Engineer: The target is a chalcone isomerase family protein from Pseudomonadota: MAGIAVAGHTRFAGKQLQLNGTGVRRLYGFRVYVASLYLAEPARAASQILERDLPRRLQLVLLRDTTTEQNLDALKEGLIDNNSAAELDAIKPEVTRFMGLIQQVHEVPSGTEIQLDYLPGKGTYTRIGNRDLGLVPGERFNRALLKIWLGDNPIQLTLKRSLLGLESPTL
The starting minibinder is: DLEEAEKSEEFKKFLKAMKELVEEYGSGKLTEEELEKMKKLNDKLLEYFERNGINFSEFERSDAIFKIWDKVLDDPSAVERFLNQ

Co-folded model of the target and the binder:
Amino acid sequence: MAGIAVAGHTRFAGKQLQLNGTGVRRLYGFRVYVASLYLAEPARAASQILERDLPRRLQLVLLRDTTTEQNLDALKEGLIDNNSAAELDAIKPEVTRFMGLIQQVHEVPSGTEIQLDYLPGKGTYTRIGNRDLGLVPGERFNRALLKIWLGDNPIQLTLKRSLLGLESPTL
Amino acid sequence: DLEEAEKSEEFKKFLKAMKELVEEYGSGKLTEEELEKMKKLNDKLLEYFERNGINFSEFERSDAIFKIWDKVLDDPSAVERFLNQ
């Protein structure tokens, strides 16, 4: 995928996860990262992921350098576009904690691997490169975070379809 | 139709402009200037397709544009050969 090797399986917290889909995040056509979604059970609809409390991994491999400001702005916009004000208010401490973890990394160079790992009963573990940034607790936060890619107003509709293992329509 | 629209001399000008943009900016950080040039080029390309009777849904617009960029990014030699036909 865009010159990046994508594993068919991965393991997280003693659980084997299967590749559900992979795609490329783009800005006006330029490639920014490869995203790969790993699930315990296959899913072709976002509800099968967002409404089930199962382990999952979203892996991003950067294809271009990004700044922390760019990454935080994208996260904020994606959260606002896919979650109600009430939902975001309910998880405000978790969102604040997550943004604080991301701020520890000033720049994210091309080739960096980012892992967003969810473990039921715990929460979201974030790794950027070889740095473990820590845990943000709760199922509600992980669901809100994943809506950035899988929600009703995803950051990129073609990427959402790819992560769900759906084929692109023929032109 | 789309196949004929993608063989025209006007379409070849879009491919050439895209290729030049990639060559100028392709390996560095994405700048606001580069992103704006990409946006303008994409907008003009969509207007070209509309003038030729090709109307995309919102999803199809993104998918079509990305596929054209992929040809330019992944196989510039094939694009160059096509431009020289």

Analyst: All structures and binding effects here are computed and would need experimental confirmation.

Engineer: Does the D63E mutant bind worse than the starting design?

Analyst: No, it is predicted to bind better and becomes the reference. In binder helix 4, D63 only grazes the target. Glutamate keeps the charge and adds a methylene, apparently enough reach to meet target T158 and hydrogen-bond to S168.

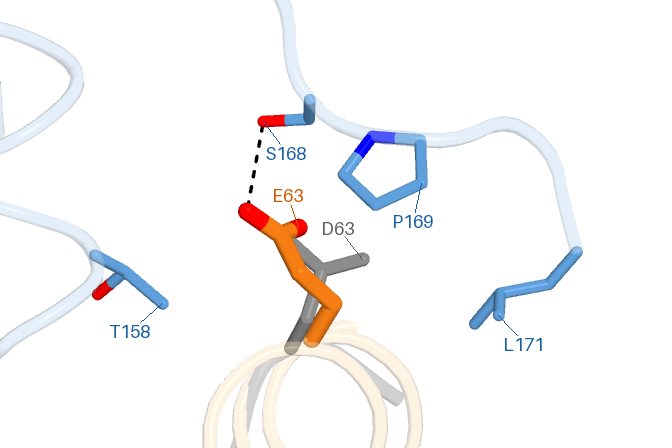
D63E beside target T158, S168, P169 and L171, with the old side chain gray, the new orange and target residues blue. The close-ups each come from a single predicted structure, whose polar contacts are dashed; the description keeps to bonds found in a majority of the models.

Engineer: Is the mutant with F59D and E60Q a better binder than the reference?

Analyst: Yes, in the prediction, and both carry forward. In helix 4, the ring at 59 lies against target R161 and its neighbors, whereas aspartate forms a salt bridge with that arginine. Position 60 goes from brushing target L171 to resting on P169 and L171 and hydrogen-bonding to T170's backbone. Either replacement could supply the gain.

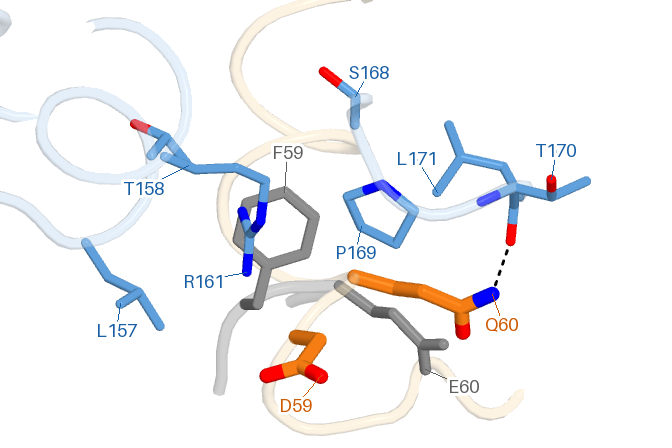
F59D and E60Q with target R161, P169, T170 and L171.

Engineer: Give me a call on D59E with F66D: keep, cut or indifferent?

Analyst: Cut; predicted binding worsens. Binder E59 still pairs with target R161 but leaves P169. Further along helix 4, D66 gains a salt bridge to target R26 but gives up the ring's contact with Y28. Lost packing may outweigh the new charge pair.

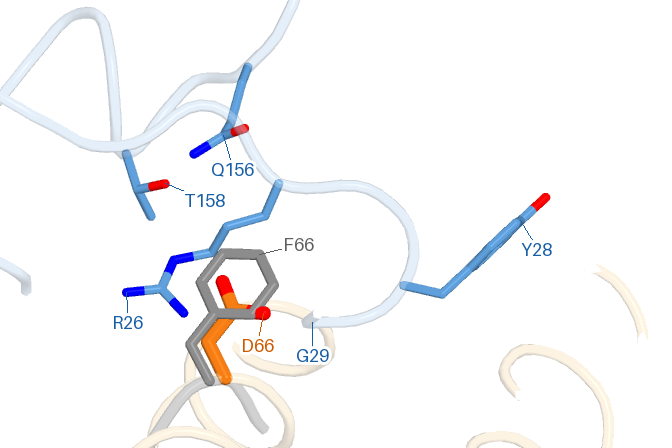
F66D with target R26, Y28 and G29.

Engineer: The mutant with K29R and L35H binds about as well as the reference. True or false?

Analyst: False; it is modelled as worse. In the binder's loop, R29 retains the salt bridge to target E107 and adds contact with T67. In helix 3, L35 touches target L27 and Y28, but histidine reaches only Y28, perhaps fitting that hydrophobic patch less well.

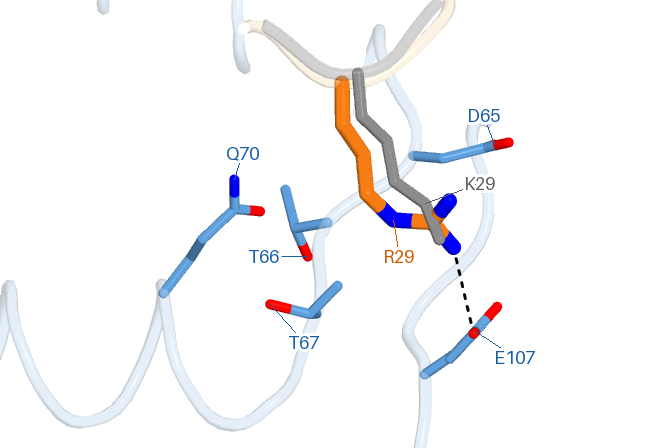
K29R with target D65, T67 and E107.

Engineer: Which describes Q60F with E63L, a stronger binder or a weaker one?

Analyst: A far weaker one, computationally. Binder Q60 and E63 hydrogen-bond to the target's T170 backbone and S168, which neither hydrophobic side chain can do. That is a plausible cause, but the mutant has no reliable bound arrangement to inspect.

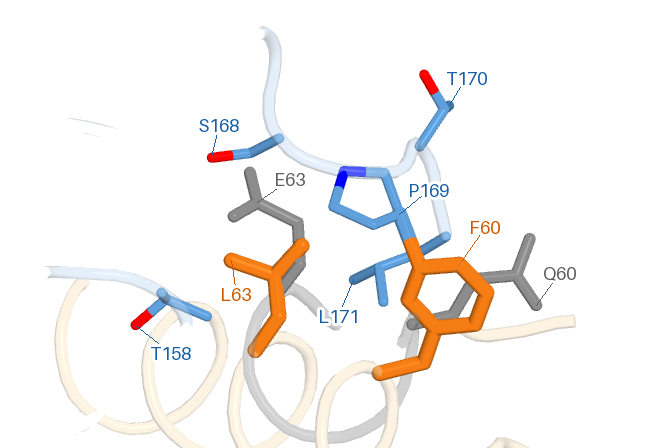
Q60F and E63L with target S168, P169, T170 and L171.

Engineer: Is binding gained or reduced with L35F and A64L?

Analyst: Predicted binding is greatly reduced. Like histidine, phenylalanine at 35 keeps target Y28 and loses L27, suggesting that leucine's shape matters. In helix 4, position 64 touches target L171 before and after, though binder K67 loses that contact. Extra bulk at either site could be responsible.

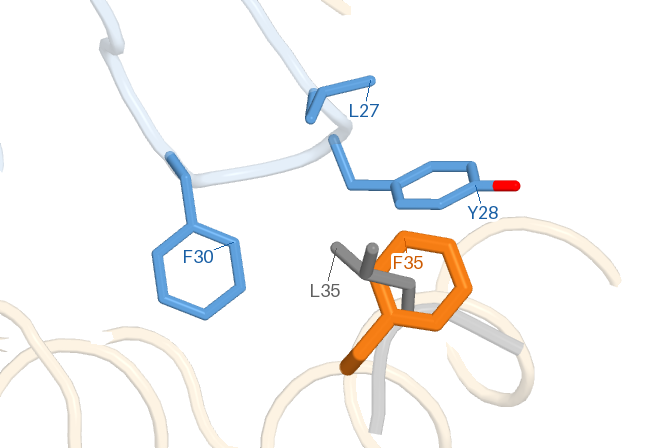
L35F with target L27, Y28 and F30.

Engineer: Is K39R with D70F worse at binding than the reference?

Analyst: Yes, it is predicted to be far worse, and its placement is uncertain. In the reference, K39 of helix 3 lies against target Y28, while D70 of helix 4 forms salt bridges with target R26 and R31. Removing that acid seems more damaging than swapping two basic residues.

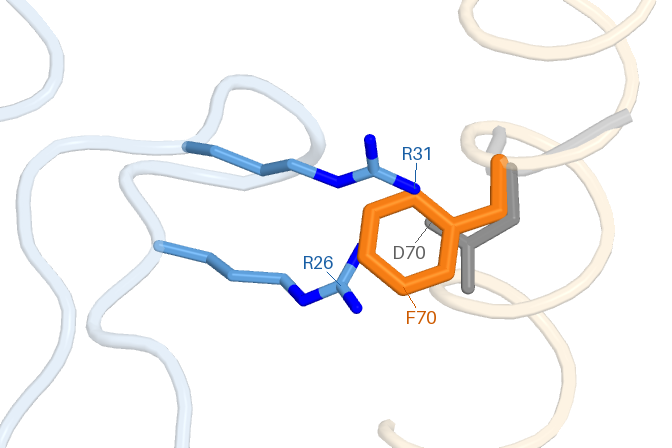
D70F laid onto the earlier design's pose, with target R26 and R31.

Engineer: Do D59G and L73M make a better binder?

Analyst: No, a poorer one is expected. Glycine at 59 gives up the salt bridge to target R161 and may loosen helix 4. Position 73, on the same helix, touches target R31 with either side chain, so suspicion falls mainly on the glycine.

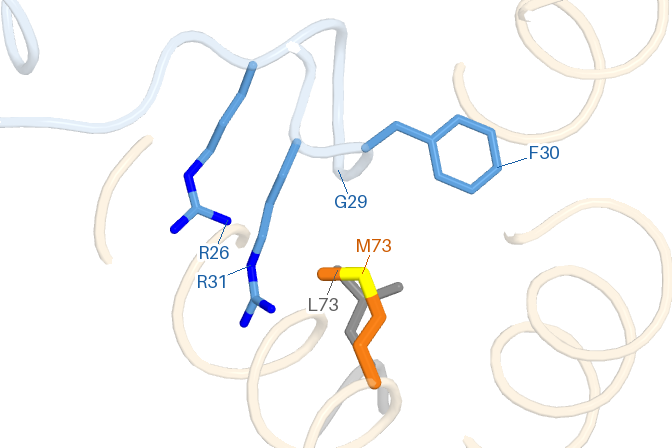
L73M with target F30 and R31.

Engineer: Keep, cut or indifferent on M38F with E63P?

Analyst: Cut; computed binding falls sharply, with no dependable complex. Binder M38, in helix 3, sits against target Y28 and F30, where a rigid ring might crowd. Proline at 63 cannot keep the hydrogen bond to target S168 and tends to disrupt helices.

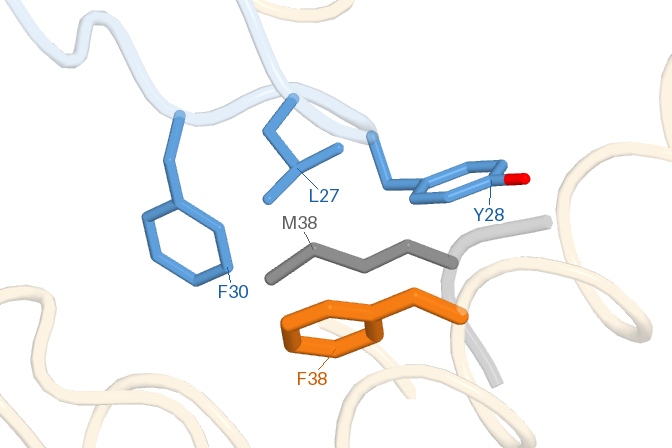
M38F with target L27, Y28 and F30.

Engineer: M38F with E63D roughly matches the reference. True or false?

Analyst: False; it is predicted to bind far worse. Binder F38 still meets target Y28 and F30, while the shorter D63 loses the bond to target S168 and contact with L171. Undoing the earlier gain at 63 probably hurts, but phenylalanine may contribute too.

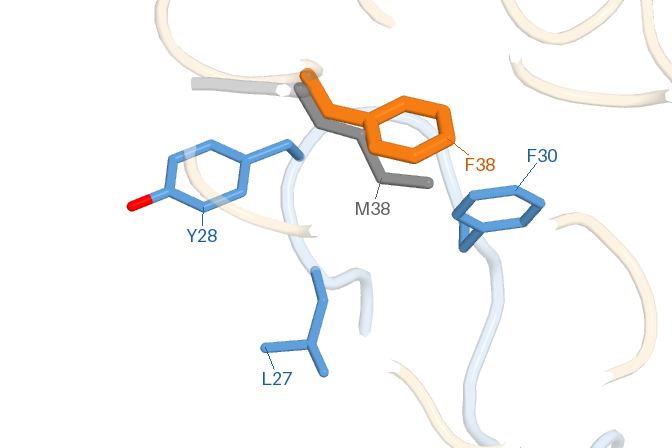
M38F beside target L27, Y28 and F30.

Engineer: Does D70W alone give a stronger or a weaker binder?

Analyst: A much weaker one in the prediction, which cannot settle on how it binds. Tryptophan cannot reproduce the salt bridges to target R26 and R31. This isolates position 70 and suggests that the arginine pair favors a small acid over a bulky ring.

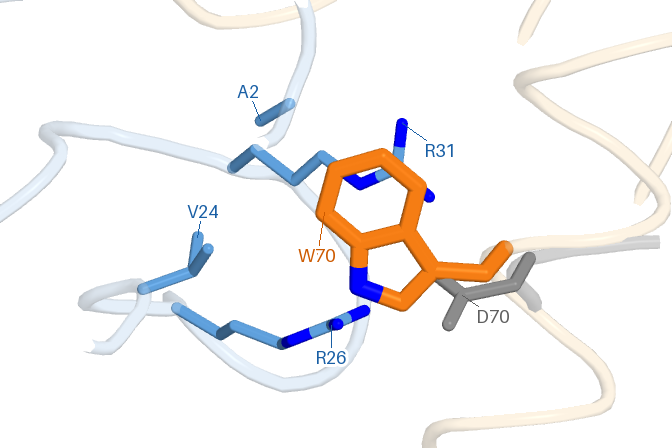
D70W laid onto the earlier design's pose, with target V24, R26 and R31.

Engineer: Do M38I and L73M increase or reduce binding?

Analyst: Modelled binding increases, making this the reference. Binder position 38 still touches target Y28 and F30, and 73 still touches target R31, so their own contacts don't explain it. Elsewhere, binder S27 and W69 gain hydrogen bonds to the target backbone at D65 and Y28, while binder E63 loses its bond to target S168. The binder may sit a little differently.

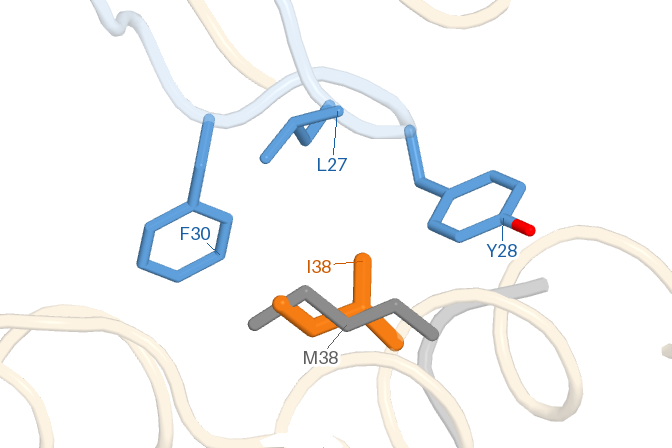
M38I with target L27, Y28 and F30.

Engineer: Is the mutant with K29I and D59E worse than that reference?

Analyst: No, it is predicted to bind better, and both replacements stay. Binder K29 now touches only target T67, whereas isoleucine lies along D65, T66 and T67. Position 59 trades its salt bridge with target R161 for a glancing contact, so the loop packing is the likelier benefit.

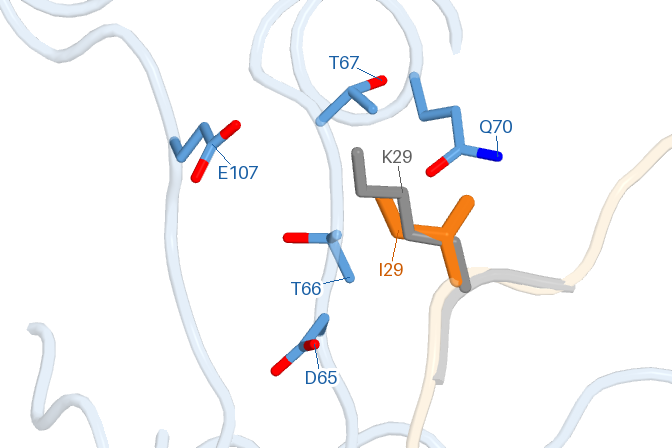
K29I with target D65, T66 and T67.

Engineer: Is F66D with W69Y a better binder than the reference?

Analyst: Yes, by computation, and it takes over as the reference. Binder D66 leaves target G29 but adds a salt bridge to R26. Nearby in helix 4, Y69 stays against target G29 and F30 while losing tryptophan's bond to the Y28 backbone. Binder M73 also reaches target F30. F66D appears in an earlier losing pair, so its companions seem to matter.

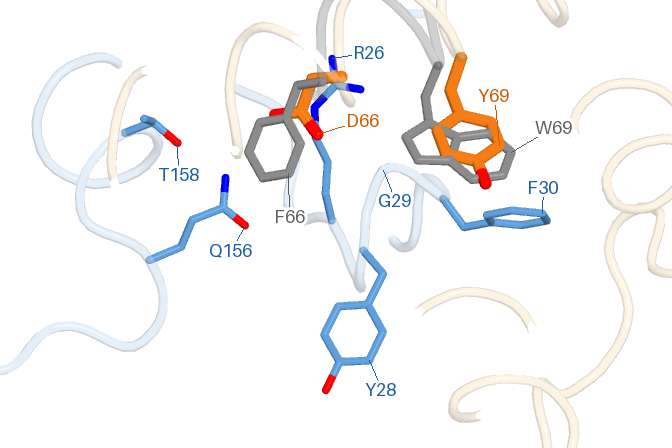
F66D and W69Y with target R26, Y28, G29 and F30.

Engineer: What is the call on D66S: keep, cut or indifferent?

Analyst: Indifferent; predicted binding is about level, so D66 stays. Serine still touches target R26 without the salt bridge. That charge pair therefore seems dispensable, and the preceding gain may owe more to removing phenylalanine or introducing tyrosine.

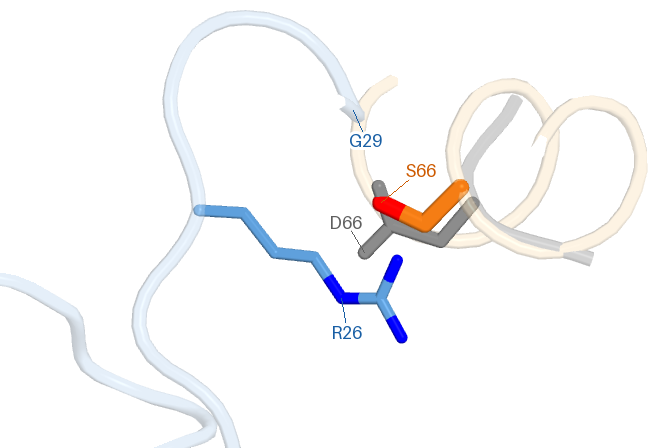
D66S with target R26 and G29.

Engineer: L21G with L30F binds about as well as the reference. True or false?

Analyst: False; modelled binding is worse. The binder's new ring at loop position 30 retains contacts with target F30, R64 and Q70 and adds L27. Position 21, in helix 2, only skims target F30 either way. The contacts don't explain the loss, though glycine may destabilize that helix.

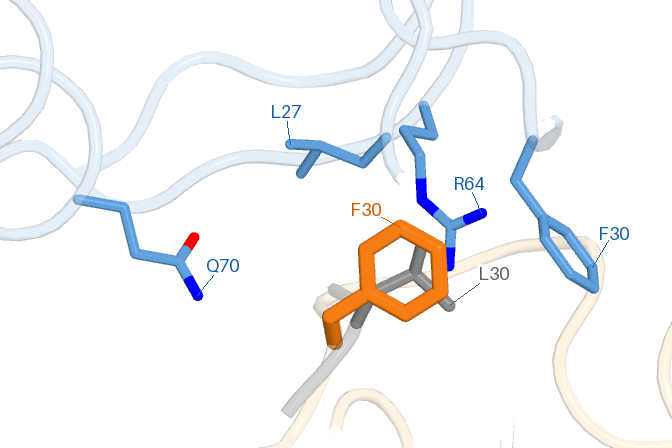
Binder L30F with target L27, F30, R64 and Q70.

Engineer: Which design is best overall?

Analyst: The one carrying K29I, M38I, F59E, E60Q, D63E, F66D, W69Y and L73M. It is predicted to bind far better than the start, with a confidently modelled interface. Its sequence is: DLEEAEKSEEFKKFLKAMKELVEEYGSGILTEEELEKIKKLNDKLLEYFERNGINFSEEQRSEAIDKIYDKVMDDPSAVERFLNQ

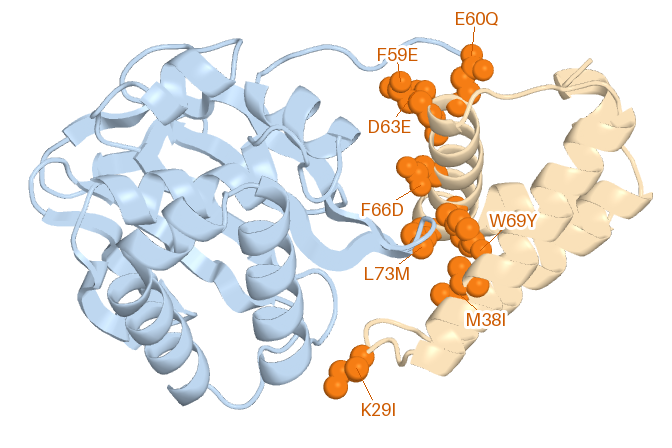
The final complex, with the target pale blue, the binder pale orange and side chains that differ from the start as orange spheres.

Engineer: What does this target want from a binder?

Analyst: The predictions favor acids on helix 4 facing the target's arginines. Binder D70, pairing with target R26 and R31, has the clearest support. Binder D74 also pairs with target R31, and binder E59 does bridge to target R161 in the final complex. Position 66 accepts aspartate or serine. Near target L171, position 63 prefers glutamate to aspartate, with glutamine at 60 alongside.

They also favor hydrophobic packing around target L27, Y28 and F30, supplied by binder L30, L35, I38, Y69 and M73. In the binder's loop, I29 covers target D65 to T67, while the neighboring backbone hydrogen-bonds to target R64 and D65.

Above all, they argue against aromatic residues at binder position 70. Rings at 30, 35 or 38, hydrophobic replacements at 60, 63 or 64, and glycine or proline within helices also accompany predicted losses, but only in paired replacements, so their individual costs remain uncertain.